Target, a bacterial YgiT-type zinc finger domain-containing protein: MESCHICGSDKFTEELVNETFEIEGKLILVEGIPAKVCSRCGEITFSSETAENIRLMLNSNQKSQRKIEIDVFAFSA

Starting design, a 92-residue minibinder: SPEEVDRIARILVEEFLRALSGPGPPGFILEMLDELEGEEEVRAALFNAFMAAYRLLRRSGDVEKALEIIRRHVRKYYESARRVAEKVLRRR

Computed backbone of the complex, before any changes:
Amino acid sequence: MESCHICGSDKFTEELVNETFEIEGKLILVEGIPAKVCSRCGEITFSSETAENIRLMLNSNQKSQRKIEIDVFAFSA
Amino acid sequence: SPEEVDRIARILVEEFLRALSGPGPPGFILEMLDELEGEEEVRAALFNAFMAAYRLLRRSGDVEKALEIIRRHVRKYYESARRVAEKVLRRR
């Protein structure tokens, strides 16, 4: 609970992070998410409140703030 | 039972493995947790564990460590994790 899921460290920093989700074939970016980041290995943990807010945001029809374009290339010979 | 915990964990990790071909964490993590309405603390704990296991798989491909993370949380939240796994199987 207070240790990193990955490395077991108890040293964390509070940071804002960005996460990308794929939902129903759409790529959605959520910016500025409050998180605890393990100082040893970098694994990201969200508080219960933050995790719930992400869930509600992505399950709603909330209007996105802006859109970005992402080029997609297929590797071919 | 240890066997059932392992079965549930494998179902969940298989979904994470399928998602590795995509650009990021699968949204199903959030959709599946809707089965746990009224269990906010459990939902958050499983969300963090699922994200950690997914990132580990993407970074290193270490399936056994991902299973260990997931099994630990399945043991702690067995009924909730079982319901999530059942939803995963229904969608297949």

The site spans the target's strand residues E19 to I23, L27 and E43 to T45, a helical face from S48 to L58, and loop residues H5, I6, F46 and S47. Nothing here comes from an experiment: all structures and effects on binding are computed.

What does P25I do in the binder's loop?

Prediction: The variant is more likely to bind, by the model. Proline makes only a backbone hydrogen bond with target E22. Isoleucine keeps it, adds backbone bonding with target T20 and rests against E19 and F21. Unlike proline, it has a backbone NH, which probably helps it pair with the strand. This becomes the working design.

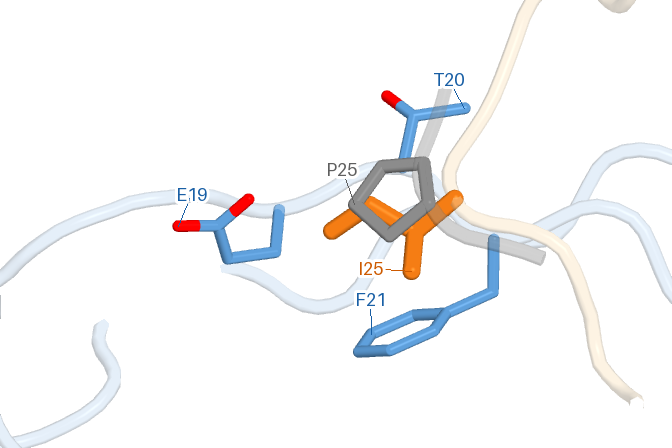
P25I beside target E19, T20 and F21, with the old side chain gray, the new one orange and target residues blue. In every panel, a dashed line is a polar contact in that particular model; some don't hold up in repeat predictions, and the text doesn't count them.

What happens with N48G in the binder's helix 3?

Prediction: The calculation strongly disfavors it. Asparagine lies against target T45 and F46 and hydrogen-bonds to the F46 backbone. Glycine holds no lasting contact, the binder shifts, and binder R55 loses its salt bridge to target E43. The asparagine appears to anchor this helix.

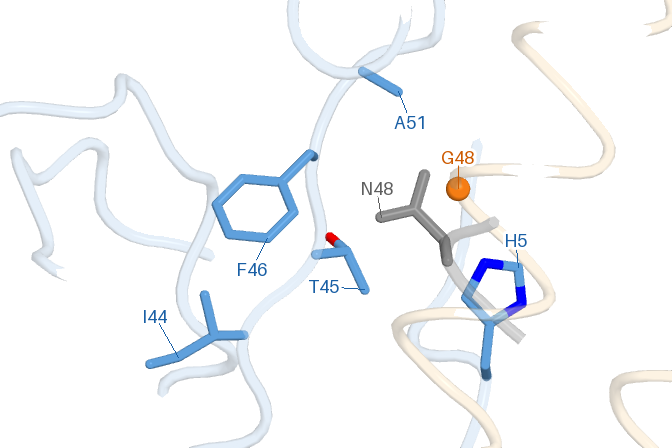
N48G with target H5, I44, T45, F46 and A51.

How does K65R in helix 4 fare?

Prediction: The score is essentially unchanged. Both positively charged side chains only graze target I6, and the working design keeps lysine.

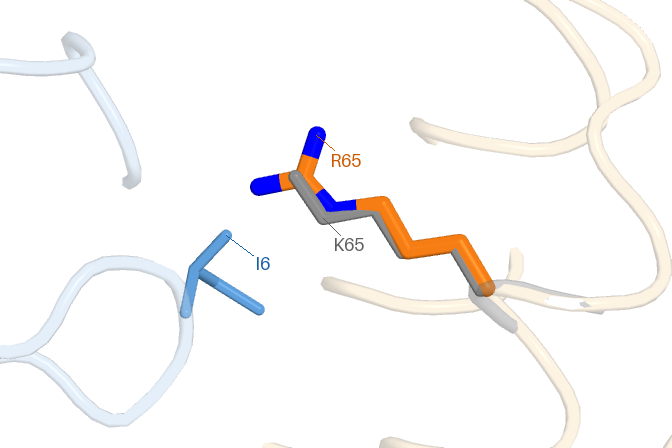
K65R with target I6.

What comes of combining P26A, L30A, A49L and I69M?

Prediction: This is a far poorer predicted binder, with no reliable placement on the target. Binder L30 loses the bulk that covers target F21, R55 and L58, a plausible cost. But I69 also rests on target I6, and P26 and A49 skim target E22 and H5, so no single mutation can be blamed.

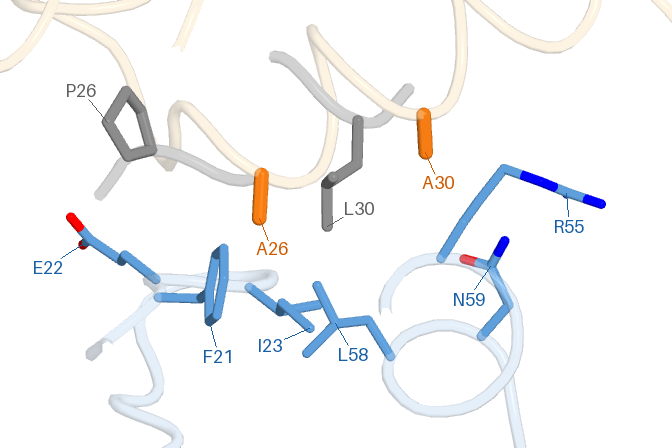
L30A and P26A with target F21, E22, I23, R55, L58 and N59.

What about I25L, D34E, L36I and E40P together?

Prediction: The calculation has no real preference, so the working design stays. Leucine 25 packs along target T20 to E22 and L27 but lacks isoleucine's backbone bonds. Glutamate 34 retains the salt bridge to target R55 and hydrogen-bonds to N59, while proline 40 removes a negative charge beside target E52. Position 36 stays off the interface. Gains and losses may cancel.

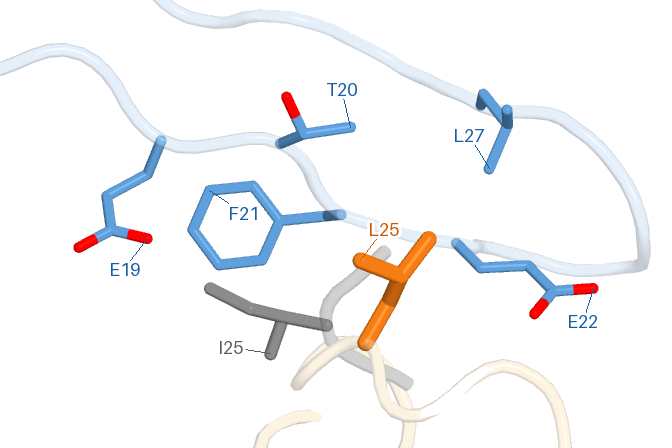
I25L with target E19, T20, F21, E22 and L27.

And D34E with only E40P?

Prediction: This variant is about as likely to bind as the working design, by the model. Proline again touches target E52 without glutamate's repulsion, but this time residue 34 loses its salt bridge to target R55. Neither mutation is kept.

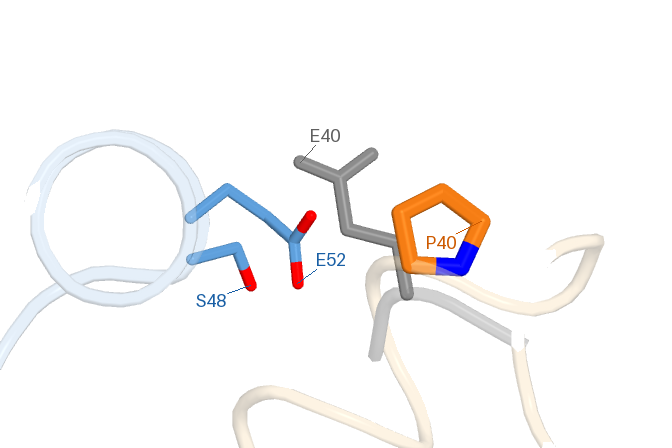
E40P with target S48 and E52.

What does F47L do in helix 3?

Prediction: The variant is level by the score. Phenylalanine touches target F46 and A51, whereas leucine reaches only A51. Binder M51 takes up contact with target F46, perhaps compensating. Phenylalanine stays.

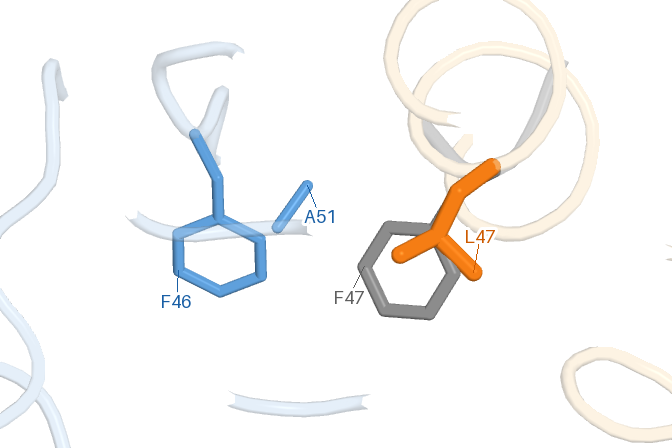
F47L with target F46 and A51.

How do L30V, F47Q, N48D and A49I fare as a set?

Prediction: The variant is much less likely to bind, by the model, which cannot position it with confidence. The set shrinks the leucine over target F21 and L58, makes the side chain against target F46 and A51 polar, replaces the anchoring asparagine and adds bulk near target H5. Any of these could contribute.

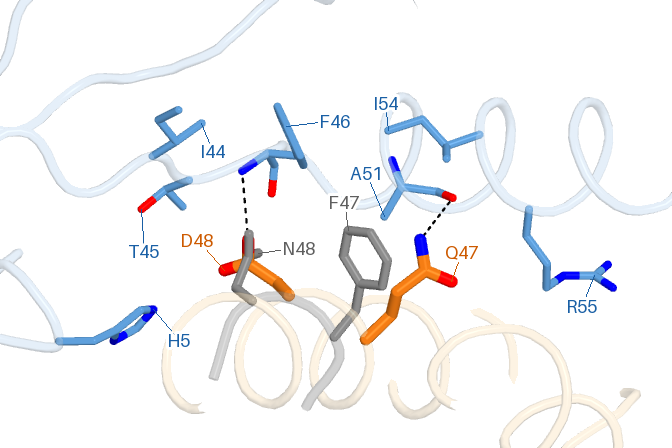
N48D and F47Q with target H5, I44, T45, F46, A51, I54 and R55.

What follows from N48D with R72Y?

Prediction: The pair is inferior by the score. Aspartate, lacking asparagine's side-chain hydrogen-bond donor, leaves target T45 and F46 and only brushes H5. Tyrosine loses the bond that binder R72 makes to the target's H5 backbone. Either loss may matter.

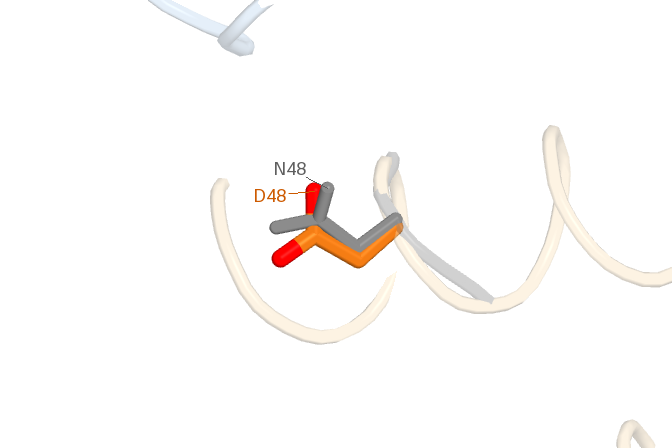
N48D, with the old binder laid onto the new pose and no target residue close enough to draw.

What is the effect of D34K, E40P, V42A and I69L?

Prediction: The calculation strongly favors this variant, and it becomes the working design. Proline 40 removes the like charge near target E52, and its backbone hydrogen-bonds to target S48. Leucine 69 still covers target I6, and residue 42 makes no steady contact. Lysine 34 trades a salt bridge with target R55 for packing against it, which charge alone would not recommend. Elsewhere, the backbones of binder G22 and G24 gain hydrogen bonds to target E22. No mutation can be credited individually.

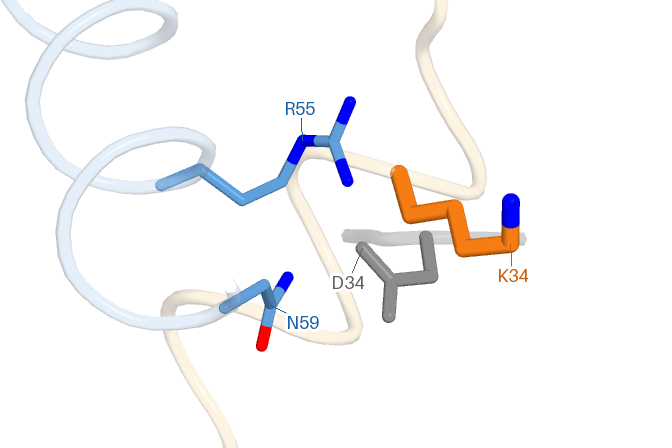
D34K with target R55 and N59.

How does the design respond to I25R, L33I, F47V and H73I?

Prediction: It is far inferior by the score, and no dependable complex emerges. All these positions touch the target in the working design: I25 at the strand, L33 at A51 and R55, F47 at F46 and A51, and H73 through a hydrogen bond to H5. Isoleucine cannot make that side-chain bond, but the separate costs are unknown.

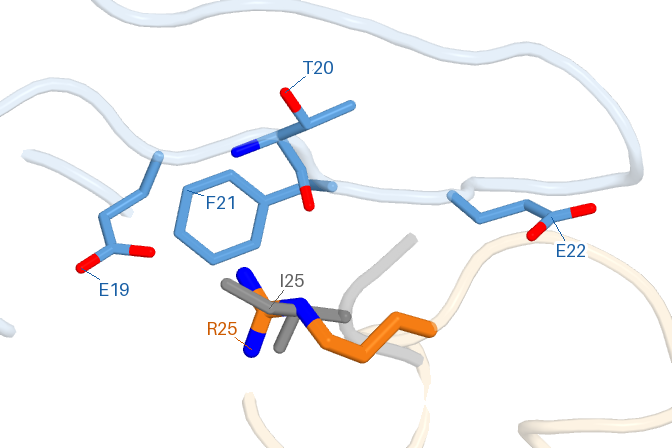
I25R with target E19 to E22, the variant laid onto the earlier design's pose.

What does L56I do in helix 3?

Prediction: It gives a poorer predicted binder. Neither side chain steadily touches the target, yet binder G22 and G24 lose their bonds to target E22, and binder M51 leaves target F46. The effect seems indirect, perhaps because a beta-branched residue sits differently in the helix.

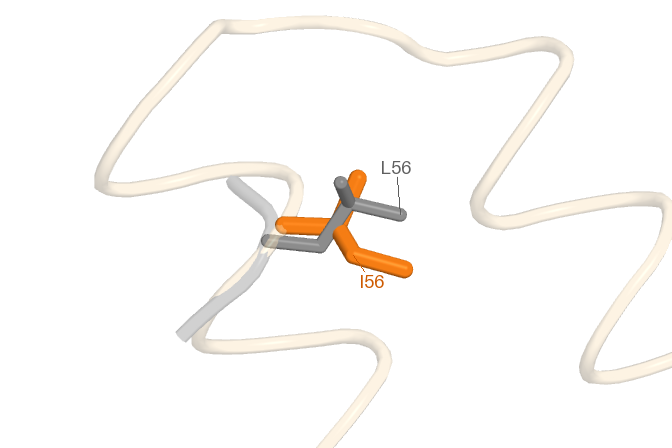
L56I, with no target residue close enough to draw.

What about K34D with V84I?

Prediction: The calculation disfavors the pair. Aspartate restores the salt bridge with target R55 and hydrogen-bonds to N59, while residue 84, in helix 5, stays off the interface. However, the bonds from binder G22 and G24 to target E22 disappear. An attractive local charge pair does not guarantee a better predicted complex.

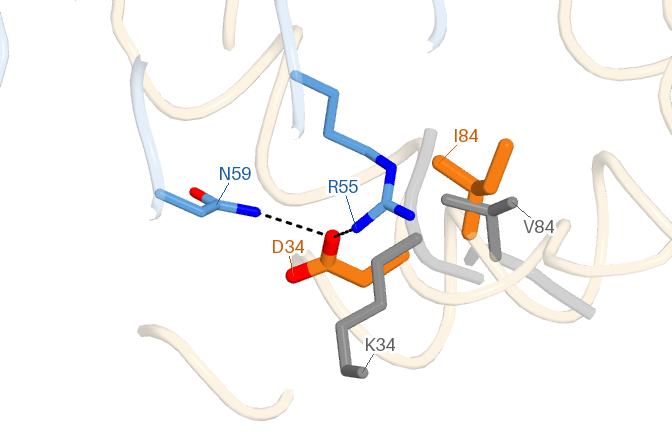
K34D and V84I, with target R55 and N59.

How does R71K in helix 4 fare?

Prediction: The variant is much less likely to bind, by the model. Neither residue holds on to the target, though the same glycine bonds to target E22 vanish, along with binder M51's contact with target F46. The contacts do not explain so large a drop.

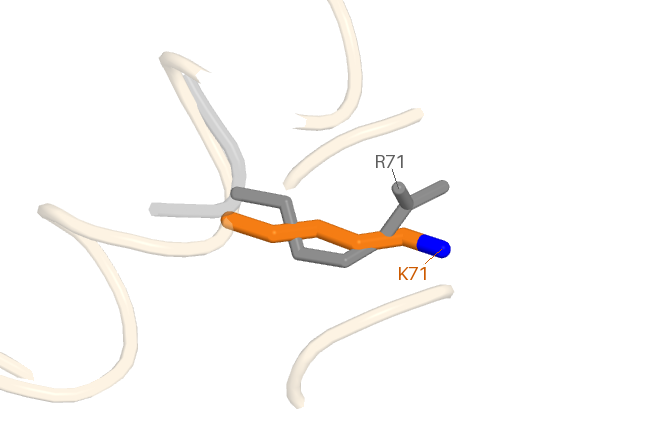
R71K, with no target residue close enough to draw.

What happens with N48V?

Prediction: Valine is inferior by the score. It touches target H5 instead of T45 and F46, and its side chain cannot hydrogen-bond to the F46 backbone. The binder's loop also loses its glycine bonds to target E22. New packing elsewhere apparently does not make up for this.

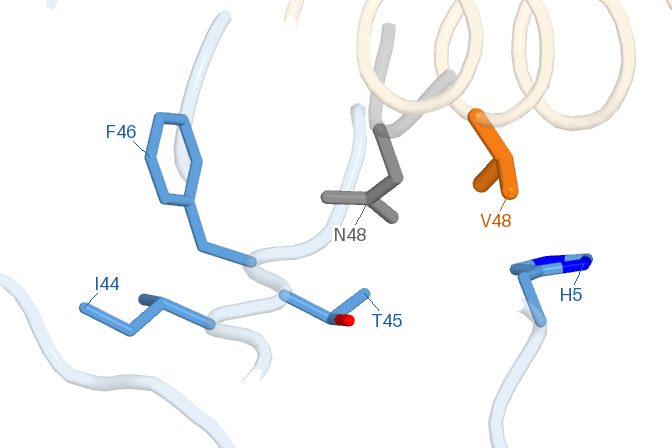
N48V with target H5, I44, T45 and F46.

And N48M with L69Y?

Prediction: This pair makes a poorer predicted binder. Methionine reaches target H5 and T45 but lacks the bond to F46. Tyrosine leaves target I6 to pack against and hydrogen-bond with H5, and the loop's glycine bonds are lost again. The result fits a preference for asparagine at 48, although the tyrosine may contribute.

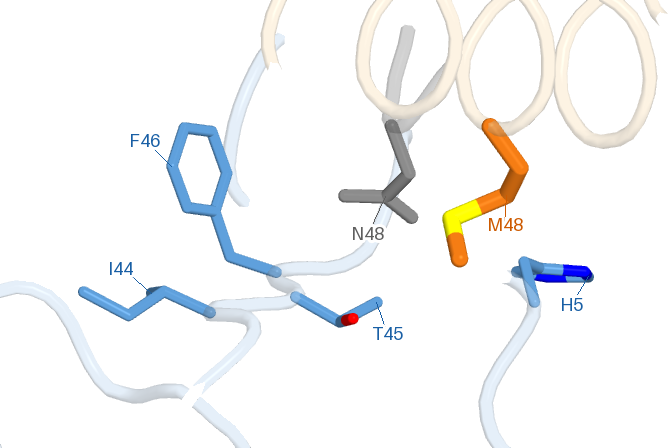
N48M with target H5, I44, T45 and F46.

What do G24E and I25L do to the loop?

Prediction: They are heavily disfavored by the calculation, which leaves the binding arrangement uncertain. Binder G24 bonds through its backbone to target E22, and I25 pairs with that strand. Glutamate would restrict the backbone and bring a like charge toward target E22. It is the likelier cause, since leucine 25 was tolerated in an earlier combination, but neither mutation is isolated.

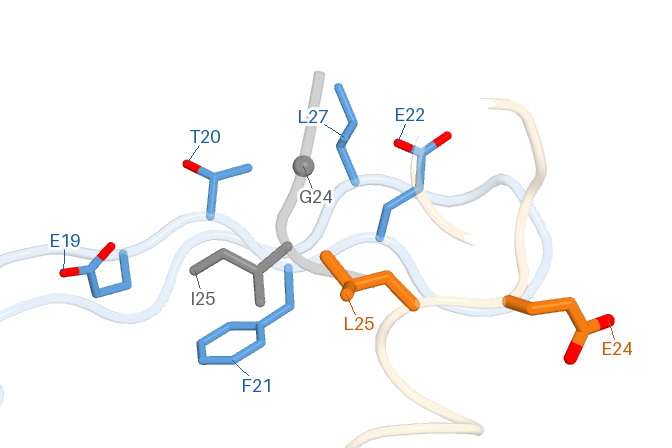
I25L and G24E with target E19 to E22 and L27, the variant laid onto the earlier design's pose.

What results from L33S with L56I?

Prediction: The variant is superior by the score and becomes the working design. In helix 2, leucine 33 presses against target A51 and R55, whereas serine only skims these and E52. Residue 56 still has no steady contact. Because L56I alone was disfavored, the gain probably comes from serine or from the pairing. A small polar residue may suit these charged surroundings, though the contacts do not establish why.

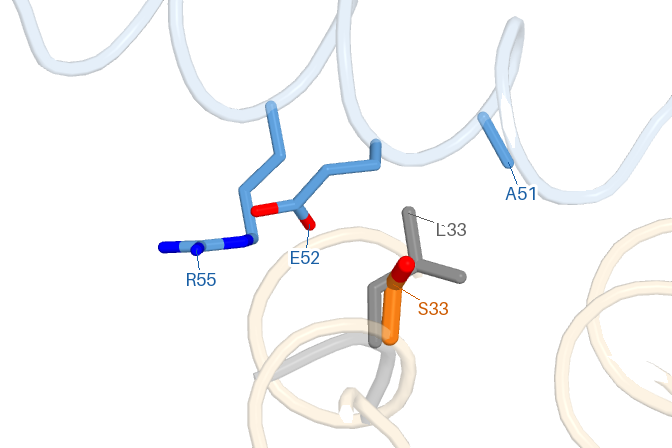
L33S with target A51, E52 and R55.

This last variant is the best overall, a far better predicted binder than the start, with a confidently modelled interface. It carries P25I, L33S, D34K, E40P, V42A, L56I and I69L.

Final design: SPEEVDRIARILVEEFLRALSGPGIPGFILEMSKELEGEPEARAALFNAFMAAYRILRRSGDVEKALELIRRHVRKYYESARRVAEKVLRRR

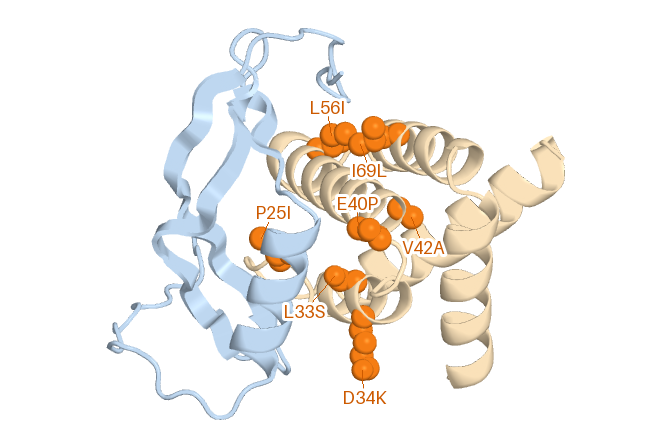
The final complex, with the target pale blue, the binder pale orange and side chains that differ from the start as orange spheres.

Against this target, the predictions favor a loop that pairs with the E19 to E22 strand, using isoleucine at binder position 25 and glycines at 22, 24 and 27. They also favor asparagine at binder 48, hydrogen-bonded to the target's F46 backbone. Every variant that replaces it fares worse.

Around these anchors, the favored design places hydrophobic side chains at binder 30 against target L58, at 47 and 51 against target F46, and at 69 against target I6. Leucine can stand in for phenylalanine at 47. Binder R43 and R55 supply positive charge for target E52 and for E19 and E43, respectively, while binder E37 pairs with target R55, and binder R72 and H73 hydrogen-bond to target H5. Serine 33, lysine 34 and proline 40 are supported only in combination with other mutations.

The predictions argue against putting an acidic residue into the loop beside target E22, shrinking several hydrophobic contacts at once, or relying on a salt bridge at binder 34. Even conservative mutations off the interface, such as R71K, can be costly in the model.